Reshaping an Antibody Interface on a Hint Domain Protein

The surface this antibody covers is a patchwork of exposed strands, a short helix and adjoining loops, with charged side chains scattered among hydrophobic ones. It belongs to a Hedgehog/Intein (Hint) domain-containing protein from Rhodobacterales.

The target sequence, possibly one domain of that protein: MHPAGRNIVATGLVPGAIVLTLDGEMPVEFLGPGDRVISRDAGMVELRRVSVAPVRCEMIEICGGALGHTRPERNVILPADQKLLLRDWRAQALYGKPQALATLRDLVDGEFVRHVGHRDTRLISLGFDGNHILYVDGLELAFERPEQLRKAA

The starting antibody Fv: VH: QVQLVQSGAEVKKPGSSVKVSCKASGGTFSRIDPSWVRQAPGQGLEWMGGIIRSLGTTNYAQKFQGRVTITADESTSTAYMELSSLRSEDTAVYYCARTYYFLRVEDESHYLTLGIWGQGTTVTVSS VL: QSALTQPASVSASPGQSITISCTGTSSDIGNYNSVSWYQQHPGKAPKLLIFDVDVRMSGVSHRFSGSKSGNTASLTISGLQAEDEADYYCASDLNGTQLVFGTGTKVTVL

Predicted complex (target, then binder):
């Protein structure tokens, strides 16, 4: 029986996204429990769980370099509800802070951060003992504990 | 980048045992999970068993239950597969592989893939 | 353990498309089972191509695609090339703790 009445919040990575680990940069689908991943907030953290979810959600493309400091390192596509750390002019302009955690949907400008429509996709989420900010294609993306996957947008 | 390097070829007599090793380079079996797969000459792949450390379980295919023992030594980052009471039909290439254990969120089920493989170890059983 | 059923061989000319079926003998390939596909060239270890029915590993050509309908999973190779000549295996897990392989399919490029 499927759990009834719950929507998954659409966060996570599409296959092919490049995650920074102690073993170098790795596509997310090559990661499993036990791998050591580099976090901004805690240094090395051990991956405890990998979750795979089929979702239909709004996807947003970020052009390479659009978020400052050569971030992302290439064009990337992420679900609109994915959270990321802003460290460029947008953090002060939008949140009044030198750095801020933002939802990707709020960063759309139509030129460098763009909607690419609702898509059926497969999202891979990385689970840890706590919440962490990971490096993915040069972006600093937030990964929350699995209970934050209860709803889709 | 994890690599799996297996021990060399072995020739064994019927009735004996063989113990094949698999060393993880760039990783450790204290954190990653081994599986063992064999392939007899001209035949398909057979999963023999594996360890899932997050569950604390060691699982064996029914065909090998009672003859196979799979272990891991954390201090040397080496996994082992021991097959006892060897017969000529146990002649095969034996592979270790890293098991990737995934959660499927919508029904809370789990599934496995074998994403990284060792080079294989040929075991020949002949009198 | 019961093996998943695959055709023993499939052949086609370069540029054609082929499909390899993988059929369970029970509910081991059903709505909730994950299916993976492996490629093995002669004398080499298998290589994971596709997991969770249709998700390609990085570095795997988009000519490879997976699908599932009922108790049958399928691997399709479009634009067949000489390097695709290999053995192909499906696999499905049982209860997240055991894995069962298909019988294997030899692909020949004519």
């Amino acid at each position: 029986m499927h759990p009834a009445g719950r929507n998954i919040v659409a966060t996570g990575l599409v296959p092919g996204a490049i995650v920074l680990t102690l073993d170098g940069e790795m596509p997310v689908e090559f990661l499993g429990p036990g791998d050591r991943v580099i976090s901004r907030d805690a240094g090395m953290v051990e991956l405890r769980r990998v979750s795979v979810a089929p979702v239909r959600c709004e996807m947003i493309e970020i052009c390479g370099g659009a978020l400052g400091h050569t971030r992302p390192e290439r064009n990337v596509i992420l679900p609109a509800d994915q959270k990321l750390l802003l460290r460029d002019w947008r953090a002060q302009a939008l949140y009044g802070k030198p750095q801020a955690l933002a939802t990707l949907r709020d960063l759309v400008d139509g030129e460098f951060v763009r909607h690419v429509g609702h898509r059926d996709t497969r999202l891979i989420s990385l689970g840890f003992d706590g919440n962490h900010i990971l490096y993915v294609d040069g972006l600093e993306l937030a990964f929350e504990r699995p209970e934050q996957l209860r709803k889709a947008a | 980048q994890v690599q799996l390097v297996q021990s060399g070829a072995e020739v064994k007599k019927p009735g004996s045992s063989v113990k094949v090793s698999c060393k993880a380079s760039g990783g450790t079996f204290s954190r990653i999970d081994p599986s063992w797969v064999r392939q007899a000459p001209g035949q398909g792949l057979e999963w023999m068993g594996g360890i899932i450390r997050s569950l604390g379980t060691t699982n064996y295919a029914q065909k090998f239950q009672g003859r196979v023992t799979i272990t891991a030594d954390e201090s040397t980052s080496t996994a082992y597969m021991e097959l006892s009471s060897l017969r000529s039909e146990d002649t095969a290439v034996y592979y270790c592989a890293r098991t990737y254990y995934f959660l499927r969120v919508e029904d809370e089920s789990h599934y496995l893939t074998l994403g990284i493989w060792g080079q294989g170890t040929t075991v020949t059983v002949s009198s | 353990q019961s093996a998943l059923t695959q055709p023993a061989s499939v052949s086609a000319s370069p540029g054609q498309s082929i499909t390899i079926s993988c059929t369970g003998t029970s509910s081991d390939i059903g709505n909730y089972n994950s299916v993976s596909w492996y490629q093995q060239h002669p004398g080499k270890a298998p290589k994971l191509l596709i997991f969770d029915v249709d998700v390609r590993m990085s570095g795997v050509s988009h000519r490879f695609s997976g699908s599932k309908s009922g108790n049958t999973a399928s691997l399709t190779i479009s634009g067949l090339q000489a390097e695709d000549e290999a053995d192909y295996y499906c696999a499905s897990d049982l209860n997240g703790t055991q894995l069962v392989f298909g019988t294997g399919t030899k692909v020949t490029v004519l």

Every structure and outcome here is computed, and nothing has been measured. Numbering runs sequentially along each chain rather than following an antibody scheme, and binder residues are marked VH or VL.

At the start, CDR-H3 runs from target Phe30 and Asp35 to the strand spanning target Val50 to Pro54. CDR-H1 lies by target Arg36, while CDR-L2 meets target Glu29 and Arg122.

Is VH Y100T enhancing, neutral or detrimental for affinity? It is predicted to be neutral, so the starting design remains the running best. In CDR-H3, the tyrosine hydrogen-bonds to the backbone of target Phe30 and rests against Phe30, Leu31 and Gly32. Threonine hardly reaches them, but VH Arg98 takes up a bond to that backbone and VH Thr28 bonds to target Asp23, which may compensate.

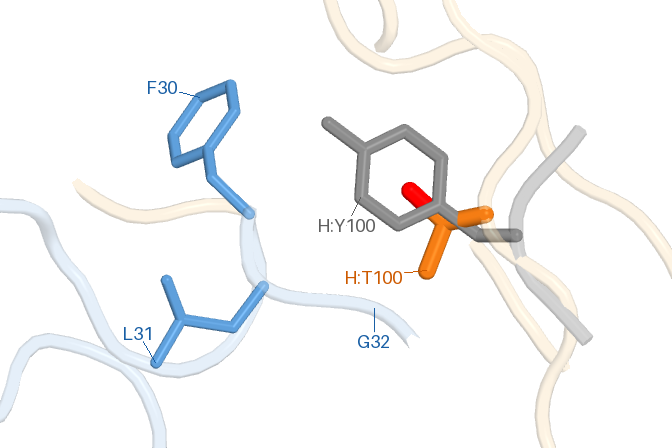
VH Y100T beside target Phe30, Leu31 and Gly32, with the old side chain gray, the new one orange and target residues blue. In every panel, a dashed line is a polar contact in that particular model; only those that persist from model to model count as bonds in the text.

What follows for target engagement from VH F102M? Engagement is predicted to strengthen, and this variant becomes the running best. The CDR-H3 phenylalanine lies against target Val50 and Val52, whereas methionine keeps only Val50. A flexible hydrophobic chain may fit more comfortably, though the contacts alone do not explain the gain.

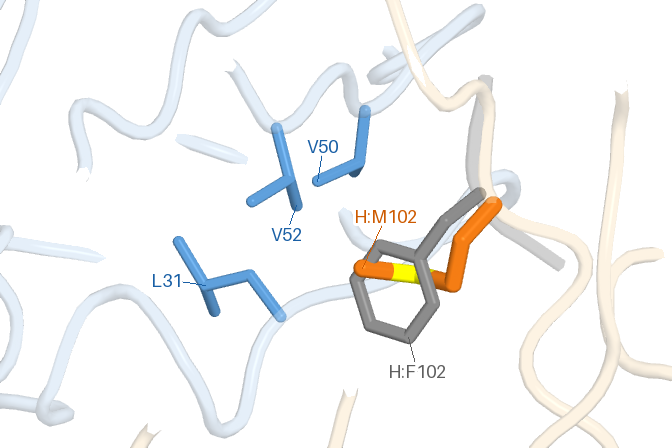
VH F102M with target Leu31, Val50 and Val52.

What does VL M57P do to affinity? It sharply reduces predicted affinity and is dropped. The CDR-L2 methionine covers Glu29 and Phe30 on the target helix, while proline reaches only Phe30. Elsewhere, VH Gln1 leaves target Met26, and VH Arg31 loses its bond to target Gly34 and its contact with Arg36. A short, rigid residue here may shift how the whole Fv sits.

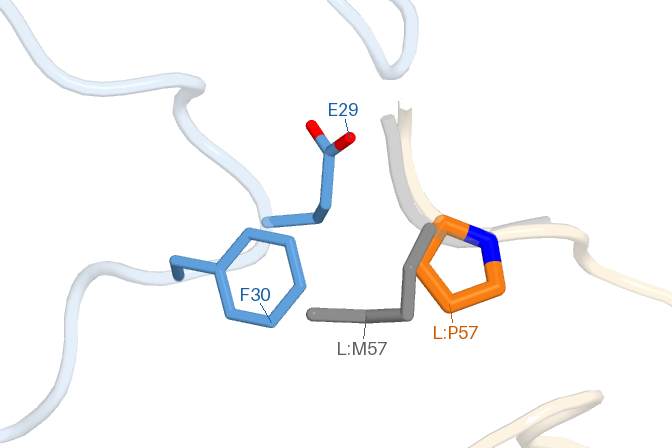
VL M57P beside target Glu29 and Phe30.

Would VH R98N hurt how the antibody sticks? Yes, it is predicted to hurt badly, and arginine stays. At the base of CDR-H3, it forms a salt bridge with target Asp35 and a hydrogen bond to the backbone of target Pro33. The variant cannot be placed reliably on the target, plausibly because asparagine lacks both the charge and the reach.

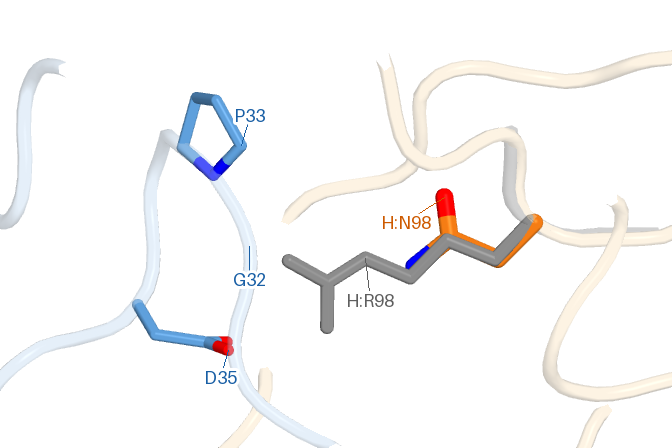
VH R98N laid onto the earlier design's pose, near target Gly32, Pro33 and Asp35.

How would you classify VH R31K/VL M57P: enhancing, neutral or detrimental? The prediction is strongly detrimental, and neither mutation is kept. In CDR-H1, arginine bonds to the backbone of target Gly34 and lies against Glu46 and the like-charged Arg36. Lysine trades this for a salt bridge with Glu46, while the VL proline again loses target Glu29. Proline alone already does great harm, so we cannot blame the lysine.

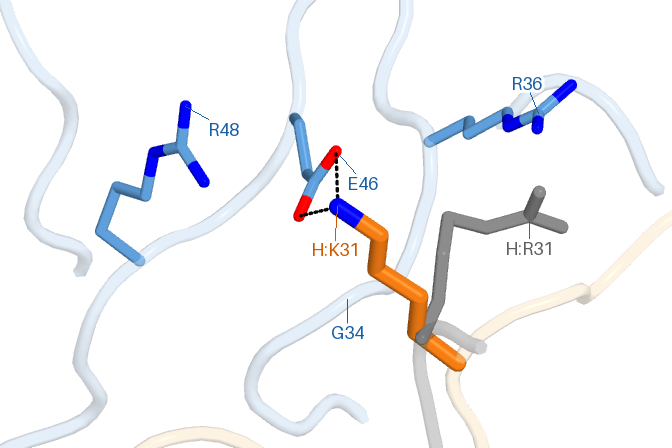
VH R31K among target Gly34, Arg36, Glu46 and Arg48.

What consequence do you expect from VH L103E? Probably no change in modelled engagement, so leucine remains. This CDR-H3 residue pairs its backbone with those of target Val50 and Val52 and touches Ser51. Glutamate preserves all that and adds a hydrogen bond to Ser51, suggesting that backbone pairing matters more here than the side chain.

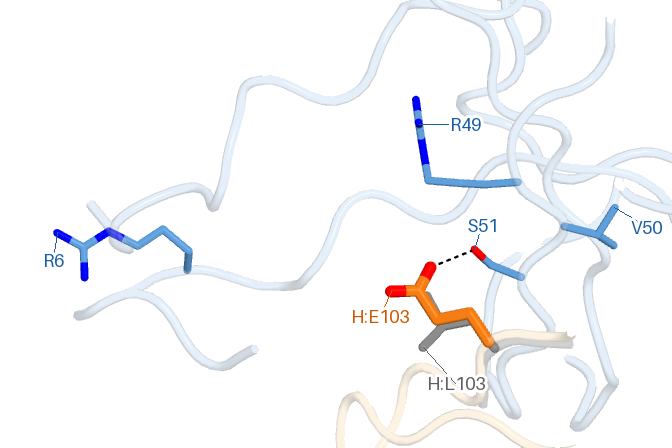
VH L103E with target Arg6, Arg49, Val50 and Ser51.

What happens to affinity with VH E106D/VL S58L? It is predicted to fall steeply, and the running best stands. VH Glu106 in CDR-H3 leans on target Pro54, while VL Ser58 in CDR-L2 touches target Pro27 and bonds to Glu29 through backbone and side chain. The variant yields no trustworthy pose. Aspartate is shorter and leucine has no hydroxyl, so either could be responsible.

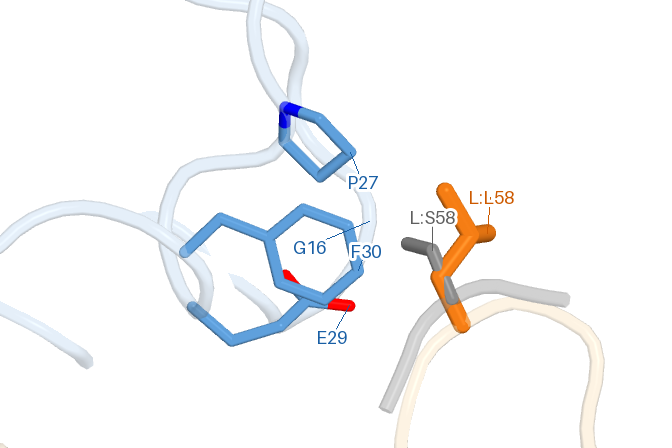
VL S58L near target Gly16, Pro27, Glu29 and Phe30.

Would VH Y101L/Y111L weaken the antibody's hold? No, it is predicted to help, and both mutations enter the running best. These CDR-H3 tyrosines only graze target Pro33 and Val52, respectively. The leucines do likewise, with VH Leu101 also brushing target Val50, and VH Met102 now settles against target Val52. Smaller side chains may let the loop seat better, though this pair cannot tell us which matters.

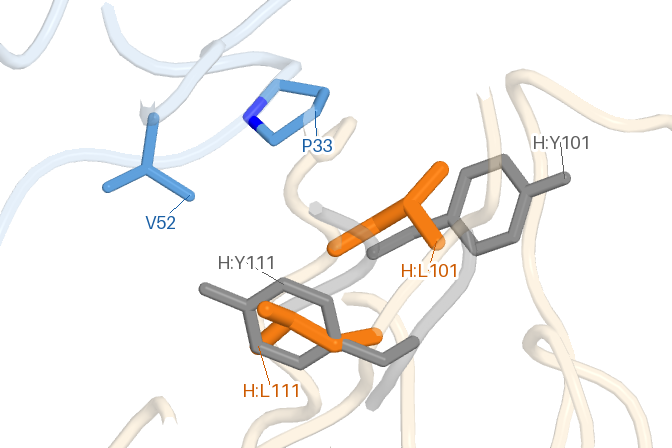
VH Y101L/Y111L with target Pro33 and Val52.

Does VH F29Y/S30G count as enhancing, neutral or detrimental? Its computed effect is neutral, and it is not carried forward. Neither aromatic residue at this CDR-H1 position holds a lasting target contact, and glycine gives up only the serine's faint touch on target Arg36. Little at the interface changes.

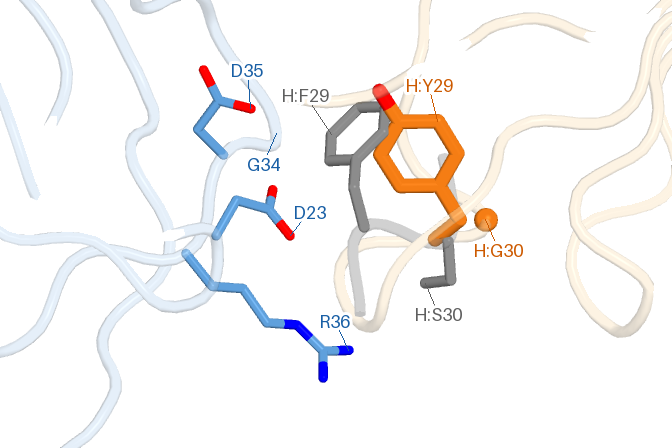
VH F29Y/S30G near target Asp23, Gly34, Asp35 and Arg36.

What would you forecast for VH Y100I? Predicted engagement stays about level, and tyrosine is retained. Isoleucine still meets target Phe30 but loses the backbone hydrogen bond and the packing against Leu31 and Gly32. New contacts of VH Thr28 with target Asp23 and VH Met102 with target Glu29 may offset this.

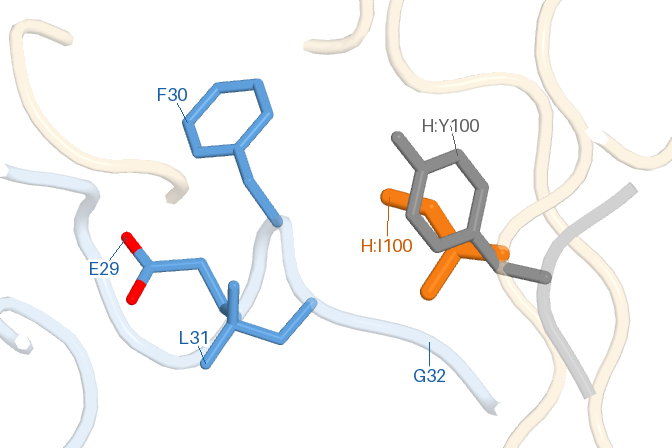
VH Y100I beside target Glu29, Phe30, Leu31 and Gly32.

And what does VH Y100V/VL F51L do to affinity? It is predicted to leave it alone, so the running best is unchanged. Of the tyrosine's partners, valine keeps only target Leu31, and the VL framework leucine scarcely reaches target Glu29, where phenylalanine rests. Meanwhile VH Arg98 and VH Ile116 engage target Phe30, and VH Met102 meets Glu29. Again, neighbours appear to fill in.

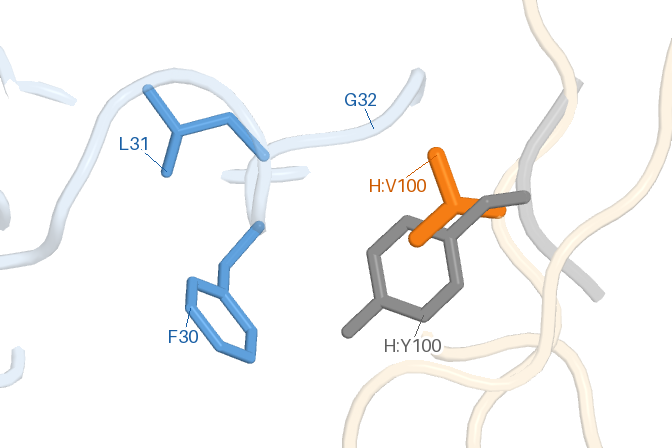
VH Y100V with target Phe30, Leu31 and Gly32.

Would VH S54W/R98Y harm binding? Yes, severely in the prediction, and both are discarded. VH Ser54 in CDR-H2 has no stable target contact, whereas VH Arg98 pairs with target Asp35. No dependable pose emerges for the variant. Losing the salt bridge would fit the earlier asparagine result, although the bulky tryptophan may contribute.

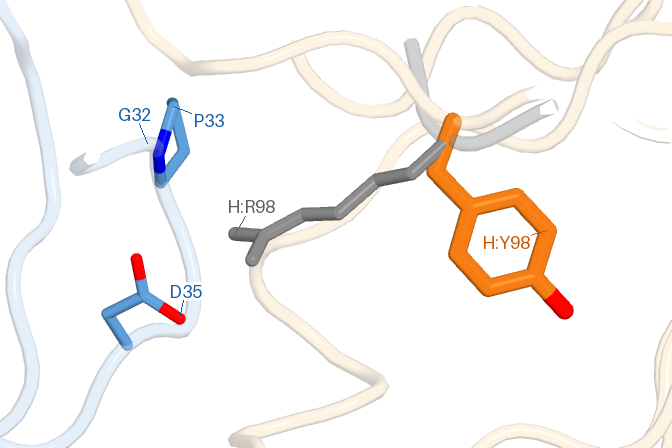
VH R98Y laid onto the earlier design's pose, beside target Gly32, Pro33 and Asp35.

Where does VH R104P fall: enhancing, neutral or detrimental? It is predicted to be highly detrimental and is set aside. Both residues merely skim target Val52, but with proline VH Glu106 loses target Pro54. Proline restricts the backbone and lacks an amide hydrogen, so it may distort CDR-H3 alongside the target strand.

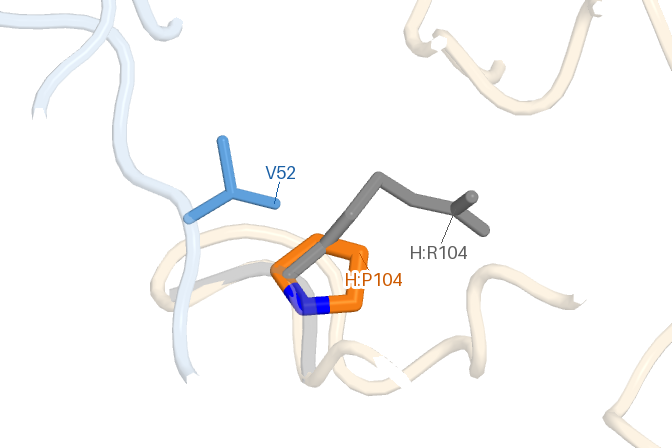
VH R104P next to target Val52.

How should engagement respond to VH M102G/VL M57L? It is predicted to become far weaker, so both methionines stay. VH Met102 covers target Val50 and Val52, and VL Met57 covers target Glu29 and Phe30. The variant has no reliable placement. Glycine removes a hydrophobic side chain and leucine branches where methionine extends, but their effects cannot be separated.

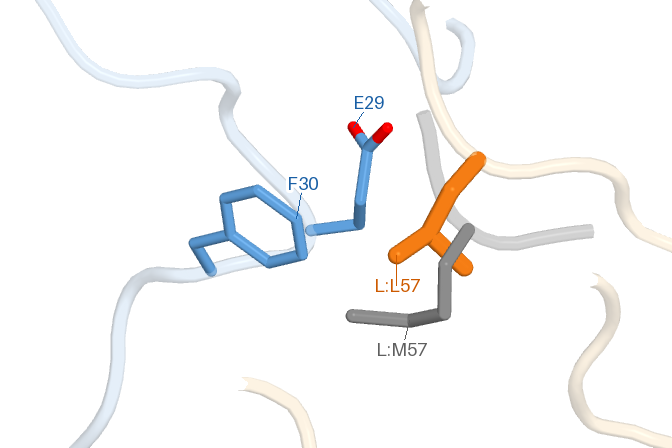
VL M57L with target Glu29 and Phe30.

What does VH L101Y do to affinity? It reduces predicted affinity, and leucine is kept. Either residue only brushes target Pro33 and Val50, yet restoring tyrosine costs VH Met102 its contact with target Val52. This reversal isolates a benefit of VH Leu101, probably exerted through its neighbour. The contribution of VH Leu111 remains unknown.

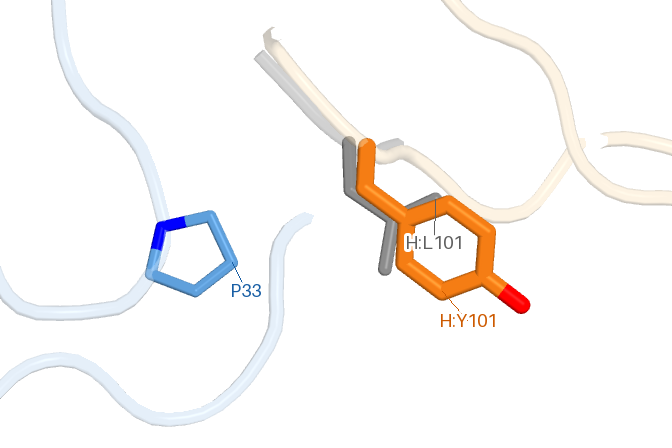
VH L101Y near target Pro33.

The best design overall carries VH Y101L/F102M/Y111L. It is predicted to be far better than the start, with a confidently modelled interface.

Its sequence: VH: QVQLVQSGAEVKKPGSSVKVSCKASGGTFSRIDPSWVRQAPGQGLEWMGGIIRSLGTTNYAQKFQGRVTITADESTSTAYMELSSLRSEDTAVYYCARTYLMLRVEDESHLLTLGIWGQGTTVTVSS VL: QSALTQPASVSASPGQSITISCTGTSSDIGNYNSVSWYQQHPGKAPKLLIFDVDVRMSGVSHRFSGSKSGNTASLTISGLQAEDEADYYCASDLNGTQLVFGTGTKVTVL

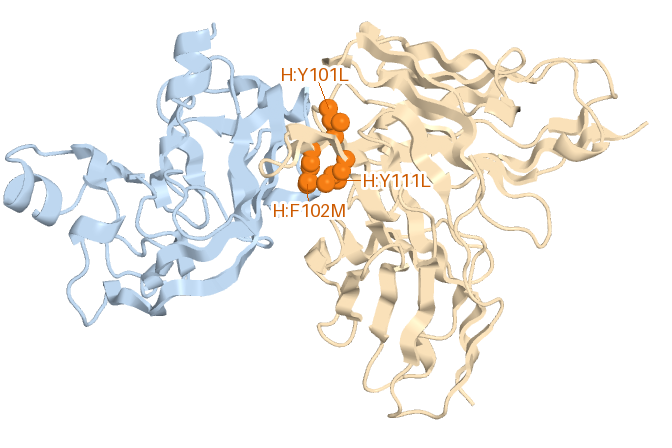
The final complex, with the target pale blue, the binder pale orange and the side chains of VH Y101L/F102M/Y111L as orange spheres.

So what does this target want? The predictions favor a long, positive side chain at VH 98 facing target Asp35, and methionine at VH 102 against target Val50 and Val52, with leucine rather than tyrosine at VH 101. The favored model pairs the backbones of VH Leu103 and VH Val105 with that strand. It also keeps flexible VL Met57 and small, polar VL Ser58 at the target helix, along with salt bridges from VH Arg31 to target Glu46 and from the untested VL Asp52 and VL Asp54 to target Arg122.

VH 100 tolerates threonine, isoleucine or valine, and VH 103 tolerates glutamate, without predicted gain. The predictions argue against replacing VH Arg98 or placing proline at VH 104 or VL 57. They also disfavor VH E106D/VL S58L and VH M102G/VL M57L, though those mutations are judged only as pairs.